# Shaping a minibinder against a Paenibacillus acetyltransferase

The target is a GNAT family N-acetyltransferase from Paenibacillus. The site is a stretch of beta strands and neighboring loops, where nonpolar side chains lie among charged and polar ones.

Target sequence: MHPTEPIEPTDASEYMLTPMTERDAAEICEWRYPAPYDIYQWPAWGVAVREGRDFADPALRERHYRAVRRDGRLCGFAQWLPLVAEDGPPVVRLGLGLHPDDCGSGRGAGFAAFLARETAALHSGCVVDLEVEKDNVRAIRAYERAGFRAVDEYELPIPGRGAGFVVNMIYLPLARS

Starting minibinder, 77 residues long: MSRFKPFDEEDVEGLDKEELLRIASYLIYRKYADDPEYVSRLIKLVAREMSREELMEFLTSDDPFDILERLDEREGR

The predicted pose of the binder on its target:
């Protein structure tokens, strides 16, 4: 089975999930965000390969990443990390990024809603959660509009900085679910 | 987090019991993660003893973990 075929969305949407190709990952490595959002940037592709980042490895990329396209063009990505605690429910941690040109354009909530629905459908029986820096108010509001609700808040070490606060949010299926 | 009311009734009213149990299990795990035996016991207790309506009341409560602790005292053995 060839892994490059587009993955059909679960309902009608302007977005489509596809496998993330090496070219997609390398392109995402070139995305640049204005401060303070530059902490979300991927390293340059050459650095990622040299340091053994998971999205640079084809097997790990296929397992944990998807590209998102709008009108056939790469516009974002998803990361799916299964979090299995022996005594907790199954969880998939959703990581996501929207192309810098689309940040602040009002697209964040629709993008997050698309990924939340697709993630829940493809990981049925899991809670879909995410972590977001507390001072990223724009993203938090987009996630709330997408159906996420904050359930916890805590401090974590942040590489290259001291400590930072994150908000933990979970996706609630909409009333039609 | 000392005050905790993440959900209102509109957030949960469309969810079936299985969906409510997953959310409740997640909250129990997050609250009591340093005691995995207690987490496991509470999740099983909630799954066995709470109706859908009681799960909705738990999730929308101002003090959901008091509800769990009282249930555990009453039913846990």
């Amino acid at each position: 089975m060839h892994p490059t075929e587009p993955i059909e969305p679960t309902d009608a949407s302007e977005y489509m999930l596809t496998p993330m190709t090496e070219r997609d990952a390398a392109e995402i490595c070139e995305w640049r965000y204005p401060a303070p959002y530059d902490i979300y940037q991927w390293p340059a592709w050459g650095v990622a390969v040299r340091e053994g980042r998971d999205f640079a490895d084809p097997a790990l990329r296929e397992r944990h990443y998807r590209a998102v396209r709008r009108d056939g063009r790469l516009c974002g990505f998803a990361q799916w990390l299964p979090l299995v605690a022996e005594d907790g429910p199954p969880v998939v941690r959703l990581g996501l990024g929207l192309h810098p040109d689309d940040c602040g354009s009002g697209r964040g909530a629709g993008f997050a809603a698309f990924l939340a629905r697709e993630t829940a459908a493809l990981h049925s029986g899991c809670v879909v959660d995410l972590e977001v820096e507390k001072d990223n108010v724009r993203a938090i509001r987009a996630y709330e509009r997408a159906g996420f609700r904050a359930v916890d808040e805590y401090e974590l070490p942040i590489p290259g900085r001291g400590a930072g606060f994150v908000v933990n949010m979970i996706y609630l299926p909409l009333a039609r679910s | 987090m000392s005050r905790f009311k993440p959900f209102d009734e509109e957030d949960v009213e469309g969810l079936d019991k299985e969906e409510l149990l997953r959310i409740a299990s997640y909250l129990i795990y997050r609250k009591y993660a340093d005691d995995p035996e207690y987490v496991s016991r509470l999740i099983k207790l909630v799954a066995r003893e709470m109706s859908r309506e009681e799960l909705m009341e738990f999730l929308t409560s101002d003090d959901p973990f008091d509800i769990l602790e009282r249930l555990d005292e009453r039913e846990g053995r």

All structures here are computed models, and the binding outcomes drawn from them are predictions rather than measurements.

The binder lays helix 2 across the target's strands, its N-terminal loop and helix 1 beside target Arg149 and Val151, and helix 3 against target Asp87. Each design adds mutations to the running best, which at first is the starting binder.

## Helix 2 and the face of the strands

When introduced into this binder, Glu19Ala + Tyr26Trp is predicted to impair binding severely. Binder Tyr26 normally rests on target Val91, Val127 and Ile170 and hydrogen bonds to Asp129 and Asn168, while binder Glu19 only grazes target Pro173. Tryptophan is larger and has no hydroxyl, so it may fit this partly polar spot poorly, but the variant has no reliable modeled placement to confirm that.

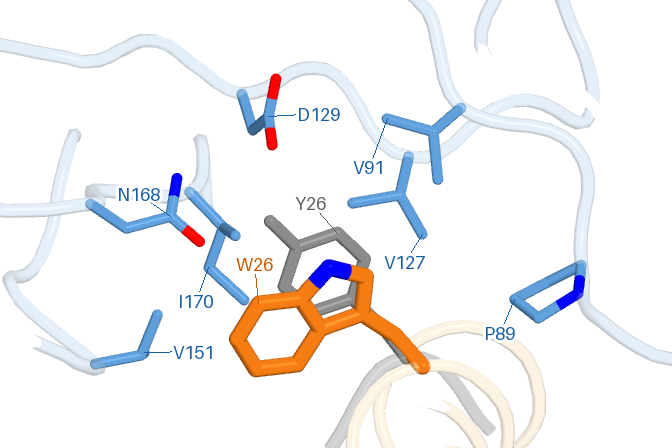
Binder Tyr26Trp, with the old side chain in gray and the new in orange, among target residues in blue, including Val91, Asp129 and Asn168. Only one of the repeated predictions is pictured each time, with dashes for its possible hydrogen bonds; some don't hold up in repeat predictions, and the text doesn't count them.

Predicted affinity following Ile23Leu + Asp72Glu, with the running best as reference, decreases sharply. Binder Ile23 touches target Ile170 and Leu172, whereas leucine reaches only Leu172, and contacts with target Asp87 and Gly88 disappear elsewhere. Binder position 72 makes no lasting contact in either form, so the shifted side-chain branch at 23 is the likelier cause.

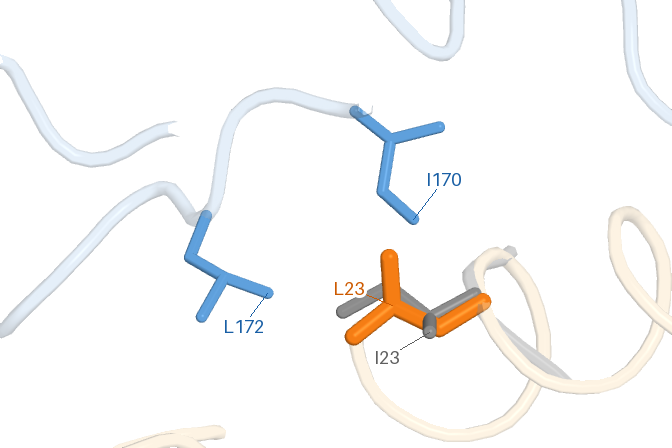
Binder Ile23Leu beside target Ile170 and Leu172.

Leu15Asp + Arg22His + Val39Met within the binding region strongly disfavors predicted binding. Beforehand, binder Leu15 meets target Pro173, binder Arg22 lies along target Gly125, Cys126 and Val127, and binder Val39 touches target Asp87. The variant cannot be placed with confidence; putting a charge in place of nonpolar Leu15 is one plausible cost.

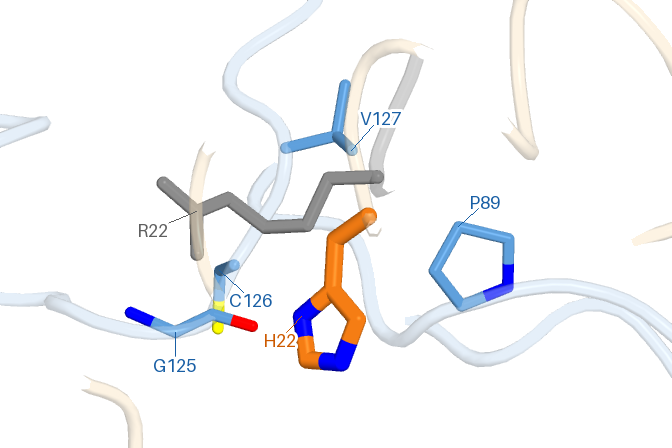
Binder Arg22His near target Gly125, Cys126 and Val127.

## The charged borders and the center

Introducing Asp11Gln + Arg30Tyr is expected to impair binding greatly. Binder Asp11 forms a salt bridge with target Arg149, and binder Arg30 forms one with target Asp152 while hydrogen bonding to Tyr154 and Asn168. Neutral replacements cannot keep either charge pair, which may be why no dependable complex emerges.

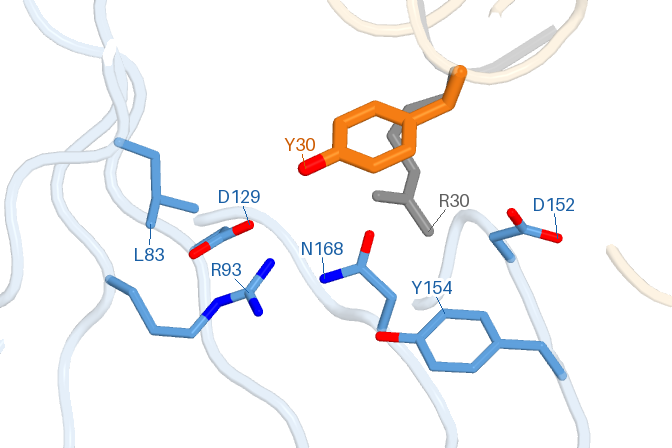
Binder Arg30Tyr among target Arg93, Asp152, Tyr154 and Asn168.

Computed affinity following Asp11Gln + Arg22Phe falls far below that of the running best. The charge facing target Arg149 is again removed, and a rigid ring replaces the flexible chain beside target Val127. With no trustworthy bound arrangement, the new contacts are unknown, and either mutation could be responsible.

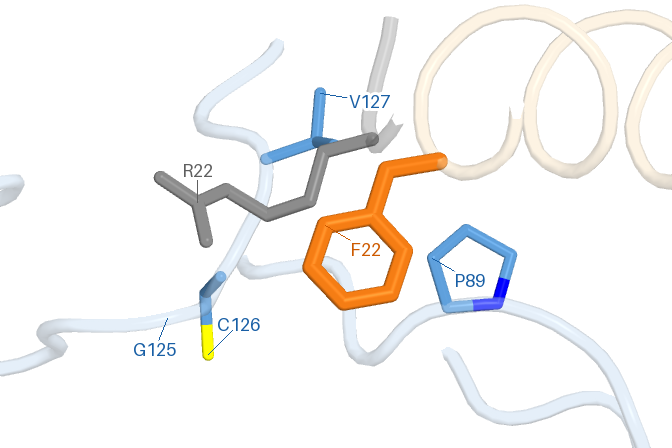
Binder Arg22Phe near target Pro89, Gly125 and Val127.

Phe4Tyr + Tyr26Gln + Arg30Tyr at the interface heavily disfavors modeled binding and leaves the binder's position uncertain. Binder Phe4, which touches target Val151, gains only a hydroxyl. Losing the central ring against target Val91 and Val127, along with the charge facing Asp152, seems more disruptive.

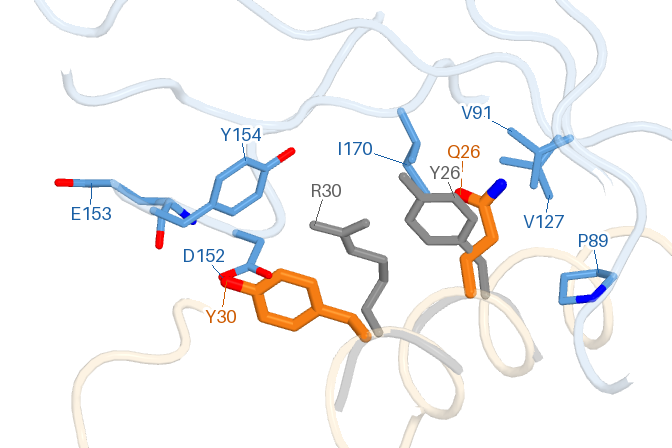
Binder Tyr26Gln + Arg30Tyr, overlaid on the earlier pose, with target Val91, Val127, Asp152 and Tyr154.

Placed in this binder, Asp11Lys + Tyr26Lys is predicted to weaken binding drastically. No convincing complex results, but chemistry suggests two problems. Binder Lys11 could repel target Arg149, which aspartate attracts, and binder Lys26 brings a charge to the nonpolar patch that tyrosine covers.

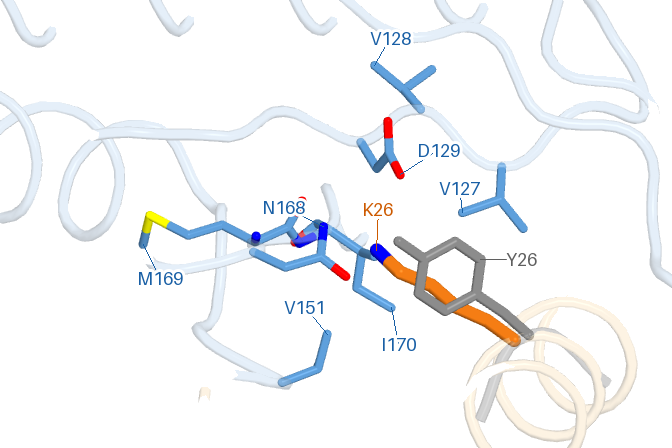
Binder Tyr26Lys, superimposed on the earlier pose, near target Val127, Asp129 and Ile170.

## The nonpolar patch around target Val151 and Ile170

Expected affinity after Phe7Glu + Tyr26Trp + Leu27Met drops steeply relative to the running best. Binder Phe7 spans target Arg149, Val151, Ile170 and Leu172, and binder Leu27 also touches that valine. The new contacts cannot be read reliably, but a carboxylate on this largely oily surface may compound the loss of the tyrosine hydroxyl.

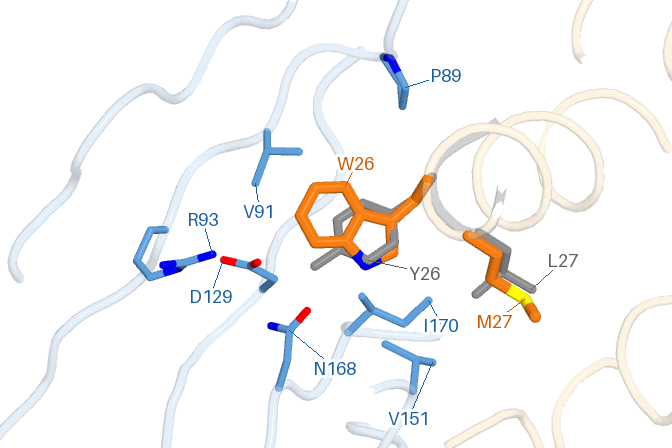
Binder Tyr26Trp + Leu27Met facing target Val91, Asp129, Val151 and Ile170.

Phe7Gln + Gly14Val + Glu19Ala strongly disfavors binding in the prediction, again without a settled placement. Glutamine is uncharged but may still be too polar to replace binder Phe7. Binder Gly14 only brushes target Ala175, although valine there could restrict the binder's loop.

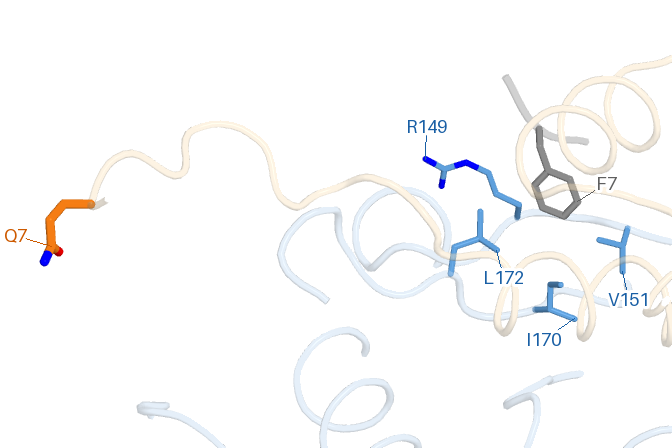
Binder Phe7Gln, laid over the earlier pose, with target Arg149, Val151, Ile170 and Leu172.

When introduced together, Glu19Gln + Tyr26Val + Ser40Arg impairs predicted binding. Binder Val26 touches target Pro89, Val127 and Ile170 but gives up the hydrogen bonds to Asp129 and Asn168. Binder Phe7 and Ile23 lose target Ile170, and binder Arg30 switches its salt bridge from target Asp152 to Asp129. Binder Gln19 stays marginal, and a new salt bridge from binder Arg40 to target Asp87 apparently cannot offset the disturbed center.

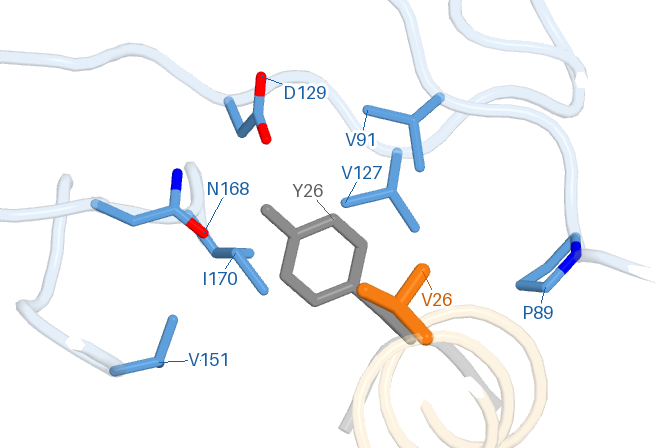
Binder Tyr26Val among target Pro89, Val127, Asp129 and Ile170.

## The rim of the site

Modeled affinity following Phe4Ile + Arg22Ile + Pro36Arg decreases against the running best. Binder Ile4 extends its contact from target Val151 to Asp152 and Glu153, and binder Arg36 adds a salt bridge to target Asp87. Binder Ile22, however, only skims target Pro89 and Val127. Losing arginine's closer packing may outweigh the additions.

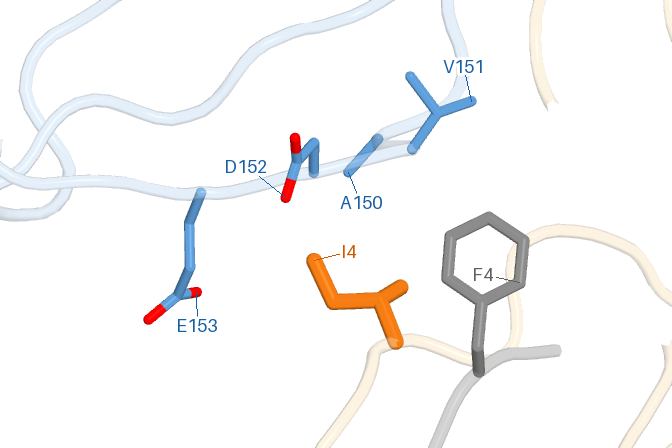
Binder Phe4Ile alongside target Val151, Asp152 and Glu153.

Glu19Thr + Ser25Val within helix 2 greatly disfavors computed binding. Binder Val25 touches target Pro89 as serine does, while binder Thr19 makes no steady contact, and some packing against target Arg149, Leu172 and Asp87 is lost elsewhere. The local contacts explain little, but both new residues branch at the beta carbon, which can destabilize a helix.

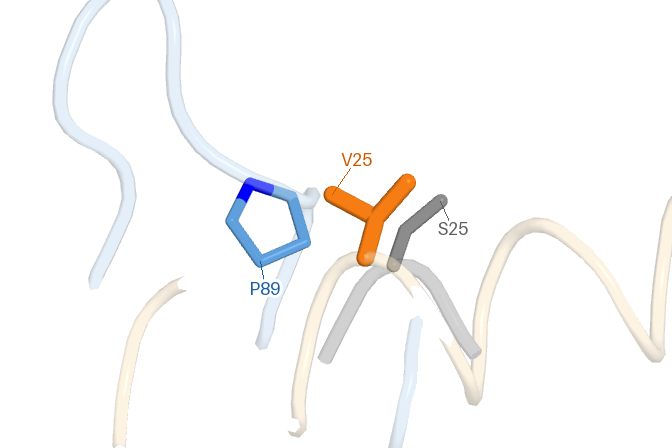
Binder Ser25Val beside target Pro89.

Adding Asp11Met + Gly14Ile + Glu19His is predicted to impair binding severely, and no clear bound position emerges. Methionine cannot maintain the salt bridge to target Arg149, and isoleucine may strain a loop built around glycine. The starting binder remains the running best.

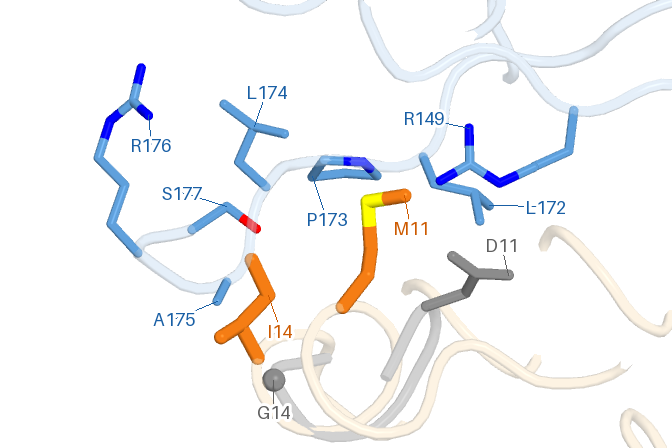
Binder Asp11Met + Gly14Ile, overlaid on the earlier pose, near target Arg149, Leu172 and Ala175.

## The target loop around Pro89

Predicted affinity following Leu27Ile + Tyr29Trp increases over the running best. Binder Ile27 keeps leucine's contact with target Val151. Binder Trp29 retains target Ala85 and Gly88 and also reaches Pro89 and Val91, although binder Val39 leaves target Asp87. The broader ring's nonpolar coverage is a likely benefit, but neither mutation is tested alone. Both carry forward into the new running best.

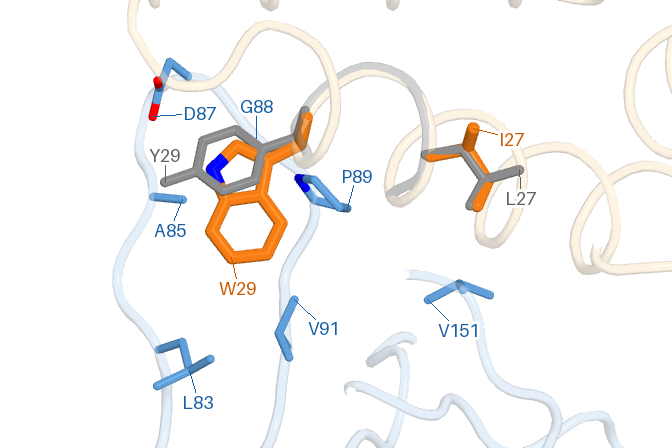
Binder Leu27Ile + Tyr29Trp with target Ala85, Pro89, Val91 and Val151.

Ser25Ala + Ile27Met + Trp29His in this region disfavors predicted binding. Binder positions 25 and 27 keep their partners, but binder His29 loses target Pro89 and Val91 while gaining a hydrogen bond to Asp87, which binder Val39 also touches again. Nonpolar coverage seems worth more here than the added polar contact, and the running best is unchanged.

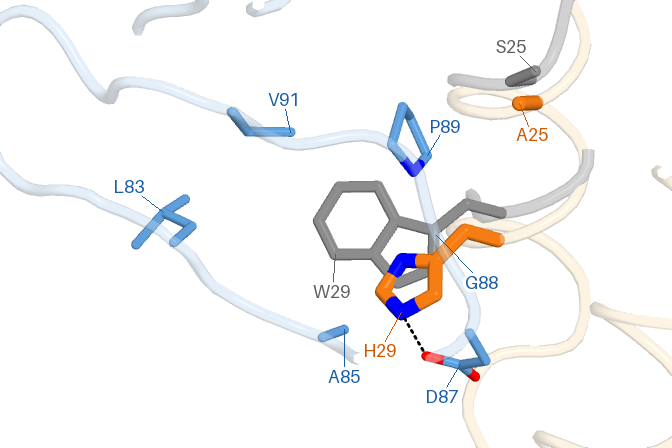
Binder Ser25Ala + Trp29His near target Ala85, Asp87, Pro89 and Val91.

## The strand edge and its neighbors

Introduced into the running best, Lys5Ile + Ser40Lys improves modeled binding. Binder Lys5 has no stable partner, whereas Ile5 lies against target Ala150, Val151 and Asp152 and forms a backbone-to-backbone hydrogen bond with Val151. Binder Arg3 gains a similar bond with target Glu153, suggesting that isoleucine's preference for extended structure helps the loop pair with the strand. Binder Lys40 may also contribute, meeting target Asp87 more fully than serine does. Both mutations are kept.

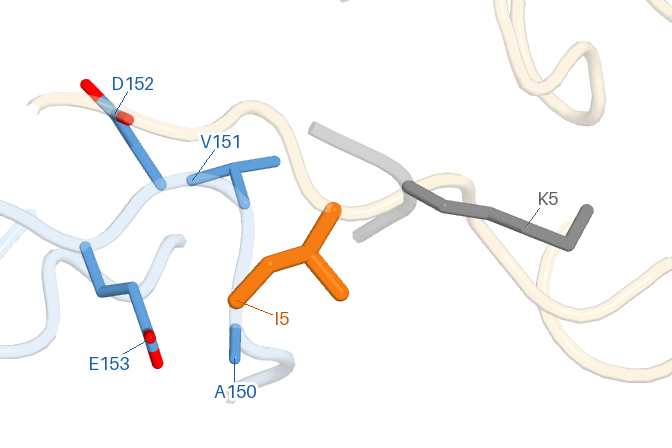
Binder Lys5Ile, with the old binder laid onto the new pose, beside target Ala150, Val151, Asp152 and Glu153.

Expected affinity following Phe7Leu + Arg22Leu + Arg30Lys, with the running best as reference, increases. Binder Leu7 keeps target Arg149 and Val151 but loses Ile170 and Leu172, the latter regained by binder Asp11. Binder Leu22 keeps target Val127 and loses Gly125. Binder Lys30 gives up the salt bridge to target Asp152, hydrogen bonds to Tyr154 and Asn168, and remains near the like charge of Arg93. These contacts do not readily explain the gain, though leucine at 22 may suit both the helix and its nonpolar partner. All three mutations carry forward.

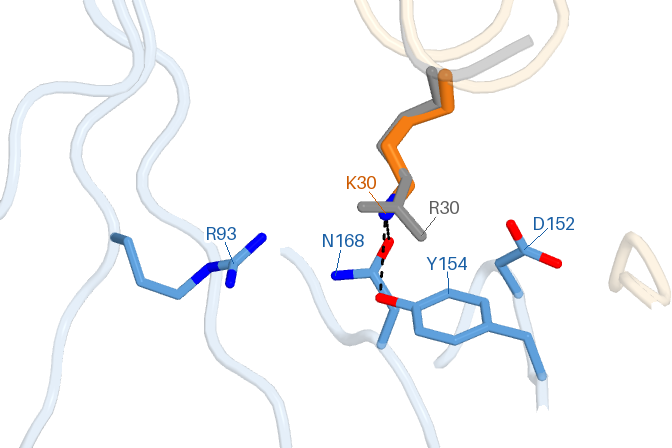
Binder Arg30Lys among target Arg93, Asp152, Tyr154 and Asn168.

## The whole interface

The best design overall carries Lys5Ile + Phe7Leu + Arg22Leu + Leu27Ile + Tyr29Trp + Arg30Lys + Ser40Lys. It is predicted to bind far better than the starting binder, and its interface is modeled with confidence.

Final sequence: MSRFIPLDEEDVEGLDKEELLLIASYIIWKKYADDPEYVKRLIKLVAREMSREELMEFLTSDDPFDILERLDEREGR

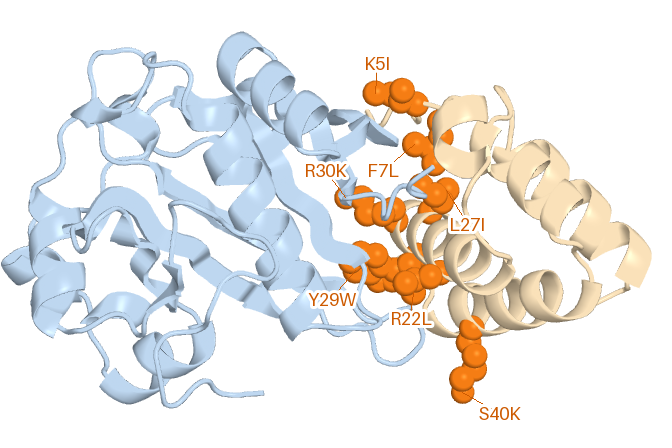
The whole final complex, with the target in pale blue, the binder in pale orange and the side chains that differ from the start as orange spheres.

Because every design combines mutations, preferences at single positions remain inferences. On binder helix 2, the predictions favor Tyr26, whose ring covers target Val91, Val127 and Ile170 while it hydrogen bonds to Asp129 and Asn168. Around it they favor aliphatic side chains, namely binder Leu22, Ile23 and Ile27, a broad ring at 29 against target Pro89 and Val91, and a long, positive hydrogen bond donor at 30.

At the margins, the predictions favor a binder backbone that pairs with target Val151 and Glu153, with nonpolar side chains at binder positions 5 and 7. They also favor binder Asp11 opposite target Arg149 and binder Lys40 beside target Asp87.

They disfavor designs that replace binder Tyr26, remove the negative charge at 11, make position 7 polar, put bulky residues at 14, swap Ile23 for leucine, or add beta branching at 19 and 25. Extra salt bridges to target Asp87 do not rescue predicted binding in designs where helix 2 loses packing.